# Mutating a nanobody against a Frischella HAD-IA family hydrolase

The nanobody covers a mostly helical surface on this HAD-IA family hydrolase from Frischella. One stretch of the site offers lysines and polar side chains, while another sets phenylalanines among charged neighbours.

Target sequence: MAIHEIKTKAFLFDMDGTLVDSRPVVENVLRKFSEKHNLELQKVIDYAHGRQSIDTATHFLGNNDFAMQEAKFLEREELLPQSLKLVKAMTGAKELLDLIDPNDWVLVTSASREIALERMKAAQLPIPKITVCAEDVTNGKPSPDGYLLAATKIDIPIQQCVVFEDAEAGIQAGINSGAQVLAVNGFVNNVPNSVYQVNSLDKITITHEQDFYRLSFTI

Starting nanobody: EVQLVESGGGLVQPGGSLRLSCAASGFTLSDYELAWFRQAPGKEREFVAESLNDDETYYGASVVGRFTMSRDDSKNTVYLQMNSLRAEDTAVYYCAADPLSSAGILSYYWGQGTLVTVSS

Predicted structure:
Amino acid sequence: MAIHEIKTKAFLFDMDGTLVDSRPVVENVLRKFSEKHNLELQKVIDYAHGRQSIDTATHFLGNNDFAMQEAKFLEREELLPQSLKLVKAMTGAKELLDLIDPNDWVLVTSASREIALERMKAAQLPIPKITVCAEDVTNGKPSPDGYLLAATKIDIPIQQCVVFEDAEAGIQAGINSGAQVLAVNGFVNNVPNSVYQVNSLDKITITHEQDFYRLSFTI
Amino acid sequence: EVQLVESGGGLVQPGGSLRLSCAASGFTLSDYELAWFRQAPGKEREFVAESLNDDETYYGASVVGRFTMSRDDSKNTVYLQMNSLRAEDTAVYYCAADPLSSAGILSYYWGQGTLVTVSS
Repeated sequence: MAIHEIKTKAFLFDMDGTLVDSRPVVENVLRKFSEKHNLELQKVIDYAHGRQSIDTATHFLGNNDFAMQEAKFLEREELLPQSLKLVKAMTGAKELLDLIDPNDWVLVTSASREIALERMKAAQLPIPKITVCAEDVTNGKPSPDGYLLAATKIDIPIQQCVVFEDAEAGIQAGINSGAQVLAVNGFVNNVPNSVYQVNSLDKITITHEQDFYRLSFTI
Repeated sequence: EVQLVESGGGLVQPGGSLRLSCAASGFTLSDYELAWFRQAPGKEREFVAESLNDDETYYGASVVGRFTMSRDDSKNTVYLQMNSLRAEDTAVYYCAADPLSSAGILSYYWGQGTLVTVSS
């Protein structure tokens, strides 16, 4: 059993499936969407994971005003109080974030800013000082734009950052950005060989050294 | 026992108007998301309108600008005002309600439907 290490100056975290368990909420909303539009639920869930609501809506309904309306529907459903009550932190997320200086990490999410902040609050996780949300980028994951913008905002070269991701589109976005990528929480079956995979955040040890962080984990 | 009963359907000429009603019992409308769907013969059920929360209403592309959904919580009744009706609006219209915070399998409770026929 080999110990693997990553050295990094900054952390770029995906939210849903990475820090926050929002699957019950997302599945409920996508079930309604699928039923409303006569779509196969599993295909909708598989596509939507890690993507913006507008990307999901346009993929299944076409690129038109109706899809824009439906993207808004998805977001409004996710903000209902009864939906937010289902949101929880992923195992180890709070403990991991507590080891990182708040100035050294960025939340990078396909969710809108409103959803992102409400979910972090509902999960009782630290509110990020720096965010990149759906509104901040023209191209969503798997485009690297969000991660590249995050590195710019935190003023750290992308090659000195680590991306934490749980979804195929997000993992690809991280790879495309040139960052190191750590796939987490075990939701993706076929992670590229160039990417380490850890099944839970609580299996990662972080030490803050003078000029960088050292992450240690076994696979 | 949630029940939704639609009424107000009938025969109408193209360009005419109808108002559908959906009487709800067994629950309070303000605790539910409410919707109208329709199904023409030989076609899949089509989304018509949905009331999300208090005052946010969404419409299907084929009816936007012509149909208006509303509700009266004091009467536990949902309405669909249909104007400028066309032959393609001929369908059975269903009222639907989505209960609060359902982690369950069901997304909507459905009424029995009311037939609208648009014919010259």

Numbering runs sequentially along each chain, with no antibody scheme. Nothing here is measured in a lab: both the structures and the effects of mutations are computed predictions. Each design is built on and compared with the template, the best design so far, and every mutation is in the binder.

## E33R and D98T

E33R in CDR1 and D98T in CDR3 are together predicted to weaken binding. Both original carboxylates form salt bridges with target K32, and the variant has no reliable pose. Removing both partners and placing a positive charge near the lysine is a plausible cause.

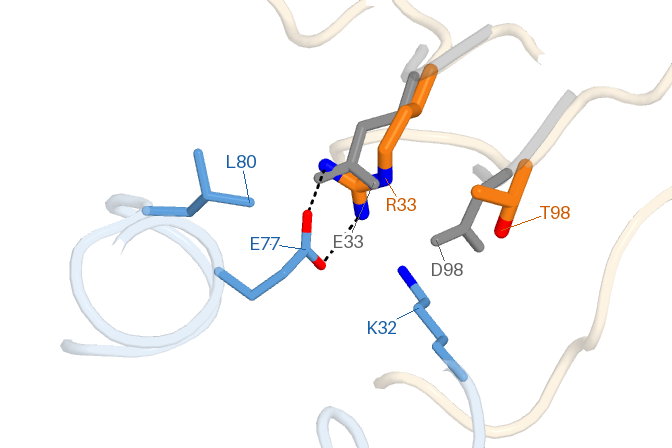
E33R and D98T with target K32, E77 and L80; old side chains are gray, new ones orange and target residues blue. In every panel, a dashed line is a polar contact in that particular model; the text counts only contacts that most of the models share.

## Y58L

Y58L in CDR2 is predicted to strengthen binding. The tyrosine rests against target Q69 and K72, whereas leucine contacts F66, Q69, E70 and F73. Fitting a nonpolar side chain against two phenylalanines apparently outweighs the contacts that binder Y59 and A61 lose. This design becomes the template.

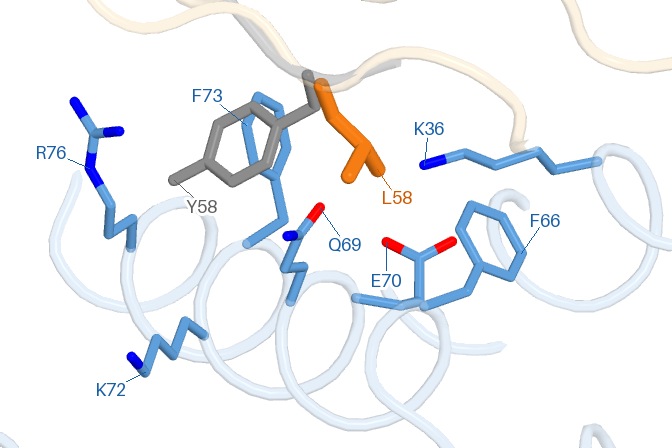
Y58L with target F66, Q69, E70, K72 and F73.

## D98S and L100V

Predicted binding strengthens with the CDR3 pair D98S and L100V. Serine trades a salt bridge to target K32 for a hydrogen bond, and the backbone of binder P99 adds another. Valine sits against target L80 and Q82, which leucine only grazed. Either mutation could be responsible, and both join the template.

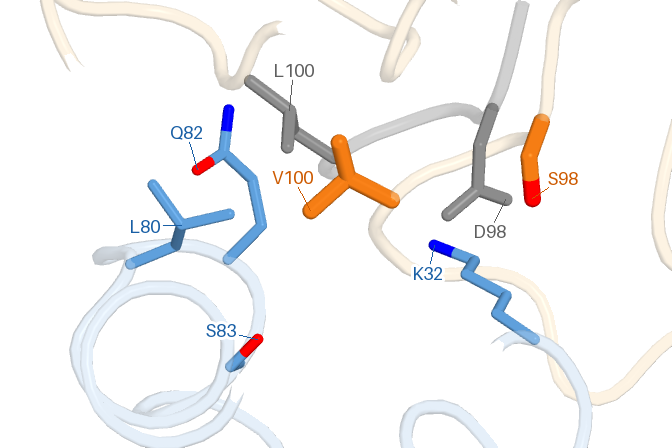
D98S and L100V with target K32, L80, Q82 and S83.

## S107F and Y108P

S107F and Y108P, late in CDR3, are predicted to weaken binding greatly. Both original residues touch target E35, the serine through a hydrogen bond. No dependable pose emerges, perhaps because phenylalanine cannot make that bond or proline constrains the loop.

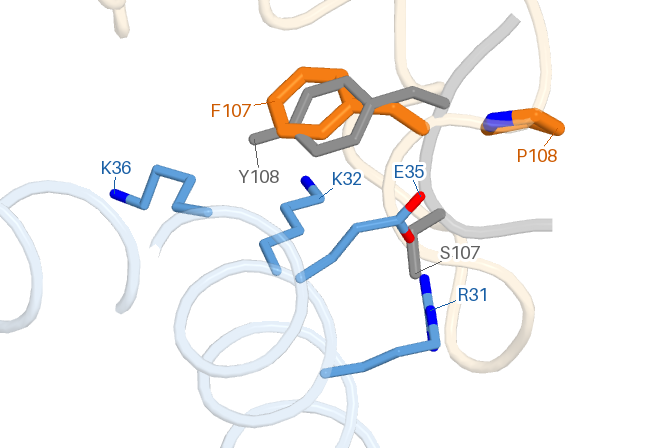
S107F and Y108P, laid onto the template's pose, with target R31, K32, E35 and K36.

## L52Y

With L52Y in CDR2, binding is expected to weaken. Leucine lies against target F73, R76 and E77, but tyrosine only brushes R76, and two CDR3 hydrogen bonds to target K32 disappear. The larger ring seems to fit this spot poorly.

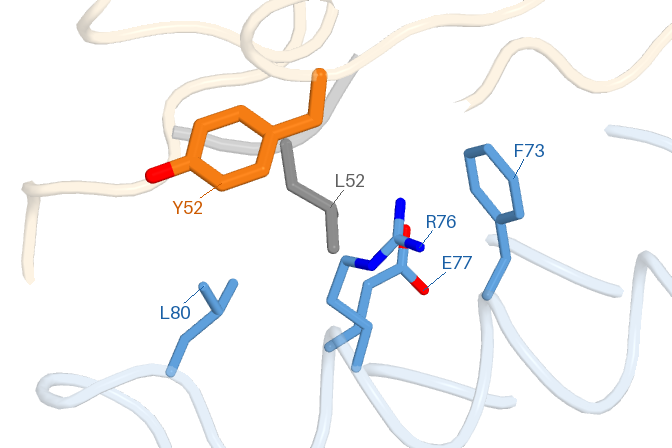
L52Y with target F73, R76, E77 and L80.

## L52G and L106E

Combining L52G in CDR2 with L106E in CDR3 is predicted to weaken binding sharply. Glycine removes the side chain that covers target F73, R76 and E77, while binder L106 has no stable contact to lose. That points toward position 52, though the uncertain pose leaves the cause open.

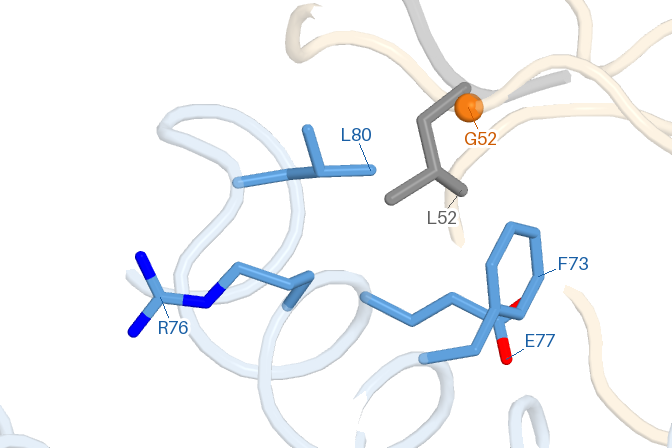
L52G, laid onto the template's pose, with target F73, R76, E77 and L80.

## E50D and N53F

The CDR2 mutations E50D and N53F weaken predicted binding. The shorter aspartate keeps the salt bridge to target K36 and the contact with F73, and phenylalanine newly reaches L80. Binder E33 stops resting against target E77, but the contacts offer no clear explanation.

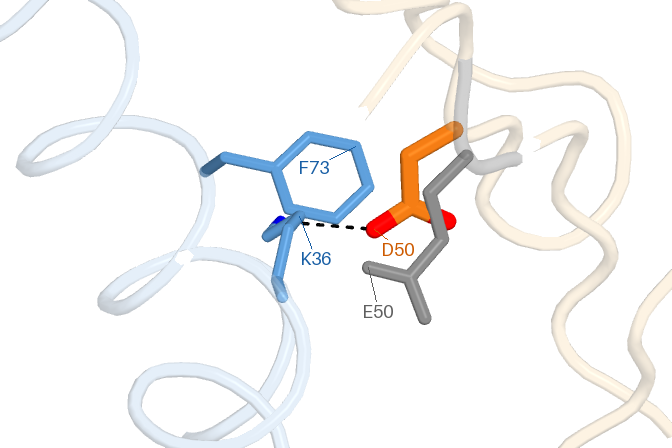
E50D with target K36 and F73.

## L52H and S101Y

L52H in CDR2 with S101Y in CDR3 is predicted to weaken binding. Histidine keeps target F73 but gives up R76 and E77, while position 101 touches Q82 either way. Two CDR3 hydrogen bonds to target K32 vanish, as with L52Y, suggesting that a ring at 52 unsettles the fit.

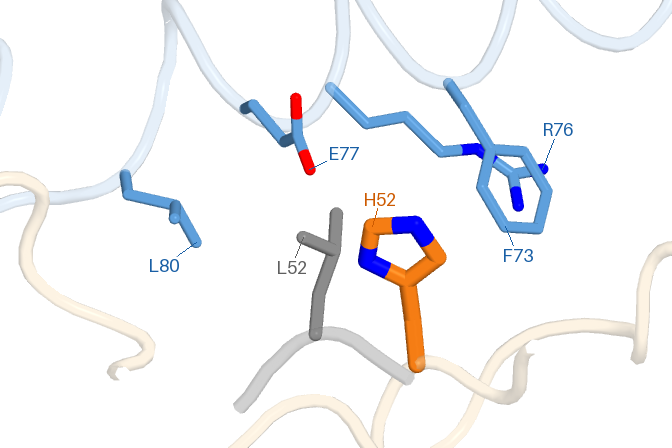
L52H with target F73, R76, E77 and L80.

## S51T and T57I

Weaker binding is predicted for S51T and T57I in CDR2. Both positions only skim target F73; threonine at 51 still does, while isoleucine at 57 makes no lasting contact. Binder P99 loses its backbone hydrogen bond to target K32, so the cost may be indirect.

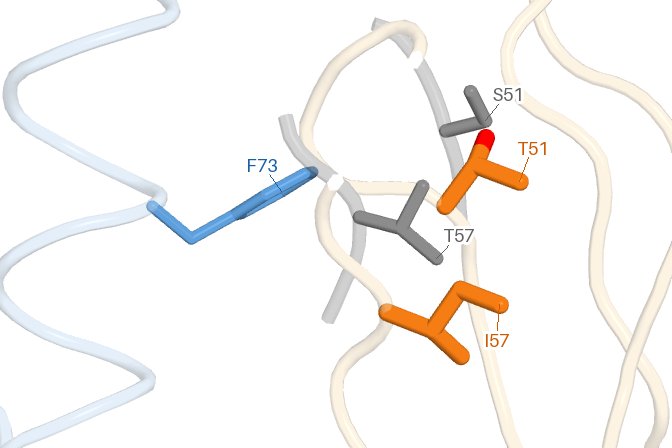
S51T and T57I with target F73.

## L58V and G104Y

L58V in CDR2 and G104Y in CDR3 are predicted to weaken binding. Valine retains target F66, Q69 and F73 but loses E70, and neither residue at 104 holds a contact. Valine may be too short, although the tyrosine could also disturb CDR3.

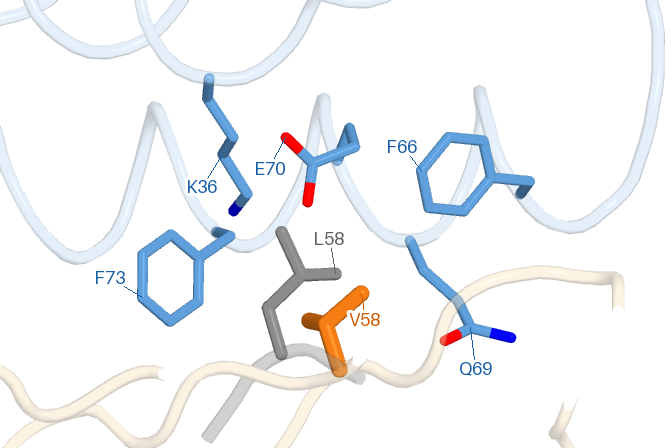
L58V with target K36, F66, Q69, E70 and F73.

## Y32N and L106D

Y32N in CDR1 and L106D in CDR3 are predicted to strengthen binding greatly. Neither original residue has a stable contact; asparagine makes none either, and aspartate only grazes target K32. Elsewhere, binder E50 gains a salt bridge to K32 and the A103 backbone bonds to target N28, while three other CDR3 hydrogen bonds go. The benefit may come from a resettled loop or added negative charge near the lysine. Both mutations enter the template.

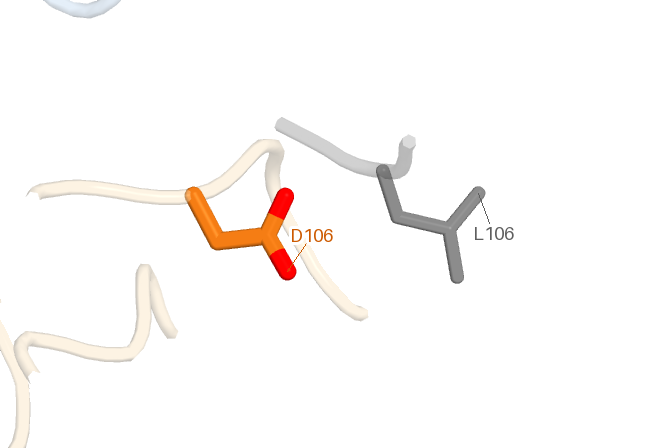
L106D, with the old binder laid onto the new pose and no target residue close enough to draw.

## E33Y and S51W

Predicted binding becomes far weaker with E33Y in CDR1 and S51W in CDR2. Tyrosine cannot replace the glutamate's salt bridge to target K32, and tryptophan adds bulk where serine just skims F73. Either could explain the lack of a credible pose.

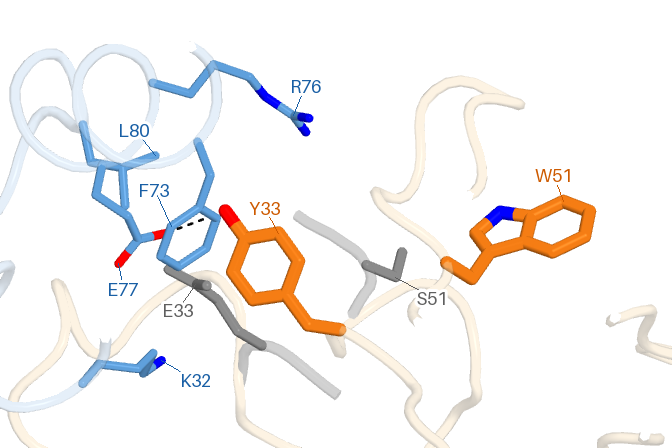
E33Y and S51W with target K32, F73, R76, E77 and L80.

## L58H

L58H in CDR2 is predicted to weaken binding substantially. Histidine keeps all of leucine's partners and even adds a hydrogen bond to target E70. However, binder E50 and I105 lose contacts with target K32, and binder A103 its bond to N28. A polar ring may suit the phenylalanine patch poorly and shift the rest of the interface.

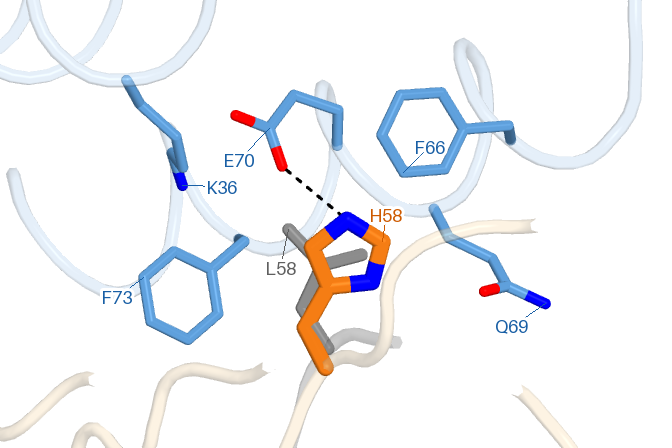
L58H with target K36, F66, Q69, E70 and F73.

## L52Y and S98Q

Pairing L52Y in CDR2 with S98Q in CDR3 gives much weaker predicted binding. In the template, leucine covers target F73, R76 and L80, and serine lies against K32. The variant cannot be placed with confidence. Tyrosine was unfavorable alone earlier, and the longer glutamine may add crowding.

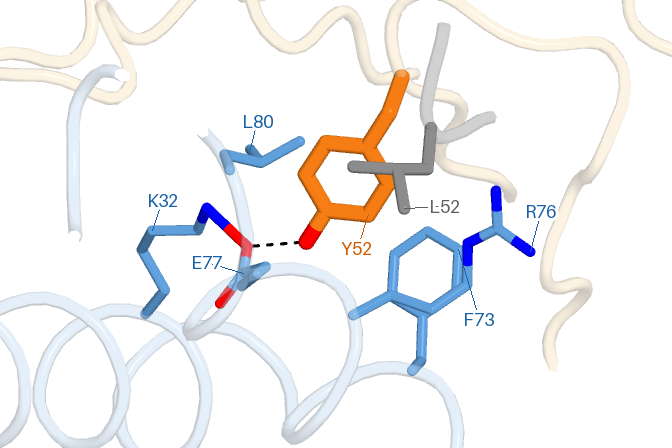
L52Y with target K32, F73, R76, E77 and L80.

## E33D and G104N

E33D in CDR1 and G104N in CDR3 are expected to weaken binding greatly. Aspartate preserves the salt bridge to target K32 but no longer rests against E77. Asparagine loses glycine's faint contacts with target N28, Q82 and L86, and binder V100 leaves Q82. Shorter reach or a stiffer loop could be responsible.

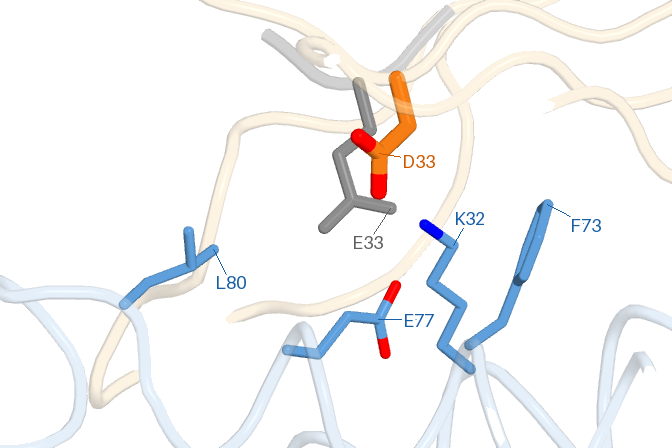
E33D with target K32, F73, E77 and L80.

## L52I and L58W

A large loss of binding is predicted for L52I and L58W in CDR2. The two leucines share target F73 and between them cover the surface from F66 to L80. No reliable pose results. Both replacements are hydrophobic, which suggests that shape matters too.

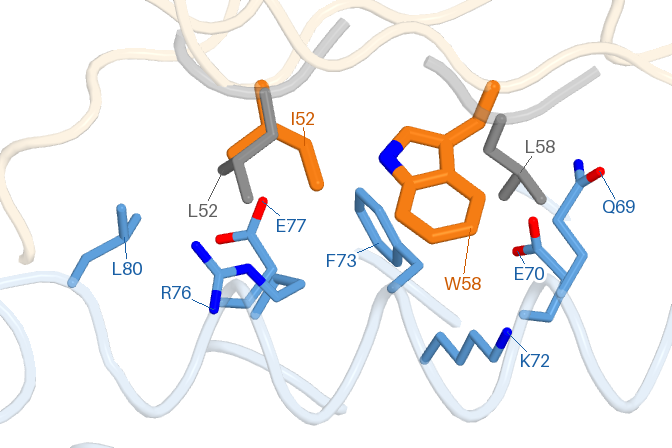
L52I and L58W with target Q69, E70, F73, R76 and L80.

## S102Y

S102Y in CDR3 is predicted to weaken binding greatly. Serine only brushes target L86, whereas the tyrosine's backbone hydrogen-bonds to N28. Binder A103 loses its own bond to N28, and binder E50 and I105 lose contacts with target K32. The bulky side chain probably rearranges the loop, at a cost that new hydrogen bonds from binder S98 and S107 do not repay.

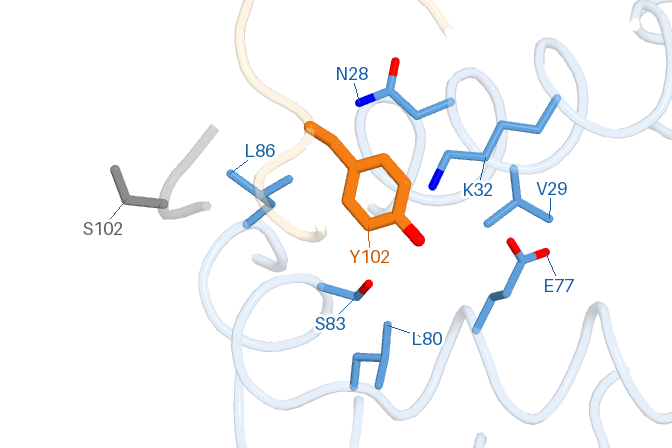
S102Y, with the old binder laid onto the new pose, near target N28, K32, S83 and L86.

## E33K and L58Y

With E33K in CDR1 and L58Y in CDR2, predicted binding is far weaker. Lysine reverses the charge facing target K32, and tyrosine undoes the favorable leucine mutation beside F66 and F73. The pose is uncertain, and both changes may contribute.

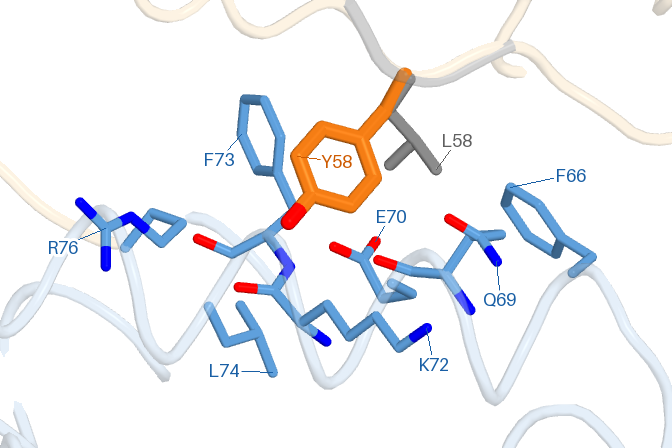
L58Y, laid onto the template's pose, with target F66, Q69, E70, K72 and F73.

## What this target wants from a binder

The best design carries Y32N, Y58L, D98S, L100V and L106D. Its modelled interface is confident, and it is predicted to bind far more strongly than the starting nanobody.

Final sequence: EVQLVESGGGLVQPGGSLRLSCAASGFTLSDNELAWFRQAPGKEREFVAESLNDDETLYGASVVGRFTMSRDDSKNTVYLQMNSLRAEDTAVYYCAASPVSSAGIDSYYWGQGTLVTVSS

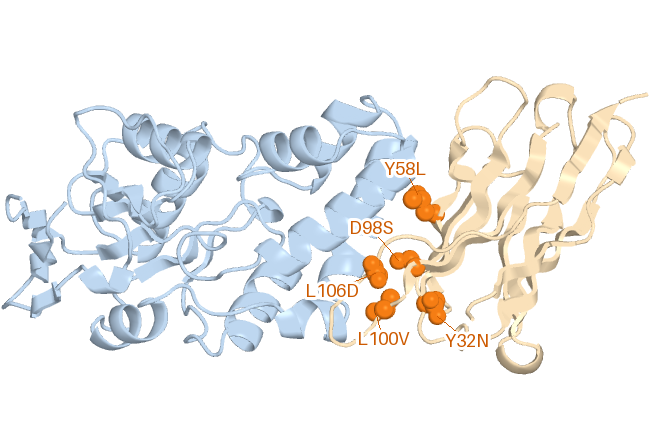
The final complex, with the target pale blue, the binder pale orange and side chains that differ from the start as orange spheres.

The predictions favor leucines at binder positions 52 and 58, covering target F73 and its neighbours. They also favor acidic partners for the target's basic residues: binder E33 for K32, E50 for K32 and K36, and E56 for R76. Position 56 is never varied, and 33 and 50 change only in pairs, so that advice is less certain.

In CDR3, the favored design holds S98 against target K32, V100 and I105 against L80, the A103 backbone at N28, and Y108 against K32, E35 and K36. Binder N32 and D106 help as a pair despite making little contact. Framework residues F37, F47, E44 and R45 complete the interface at target K36, N38 and F66.

The predictions argue against tyrosine at binder positions 52, 58 and 102, histidine at 58 and, more tentatively, positive charge at 33. A new hydrogen bond is not enough by itself: a mutation has to be judged by what happens across the whole interface.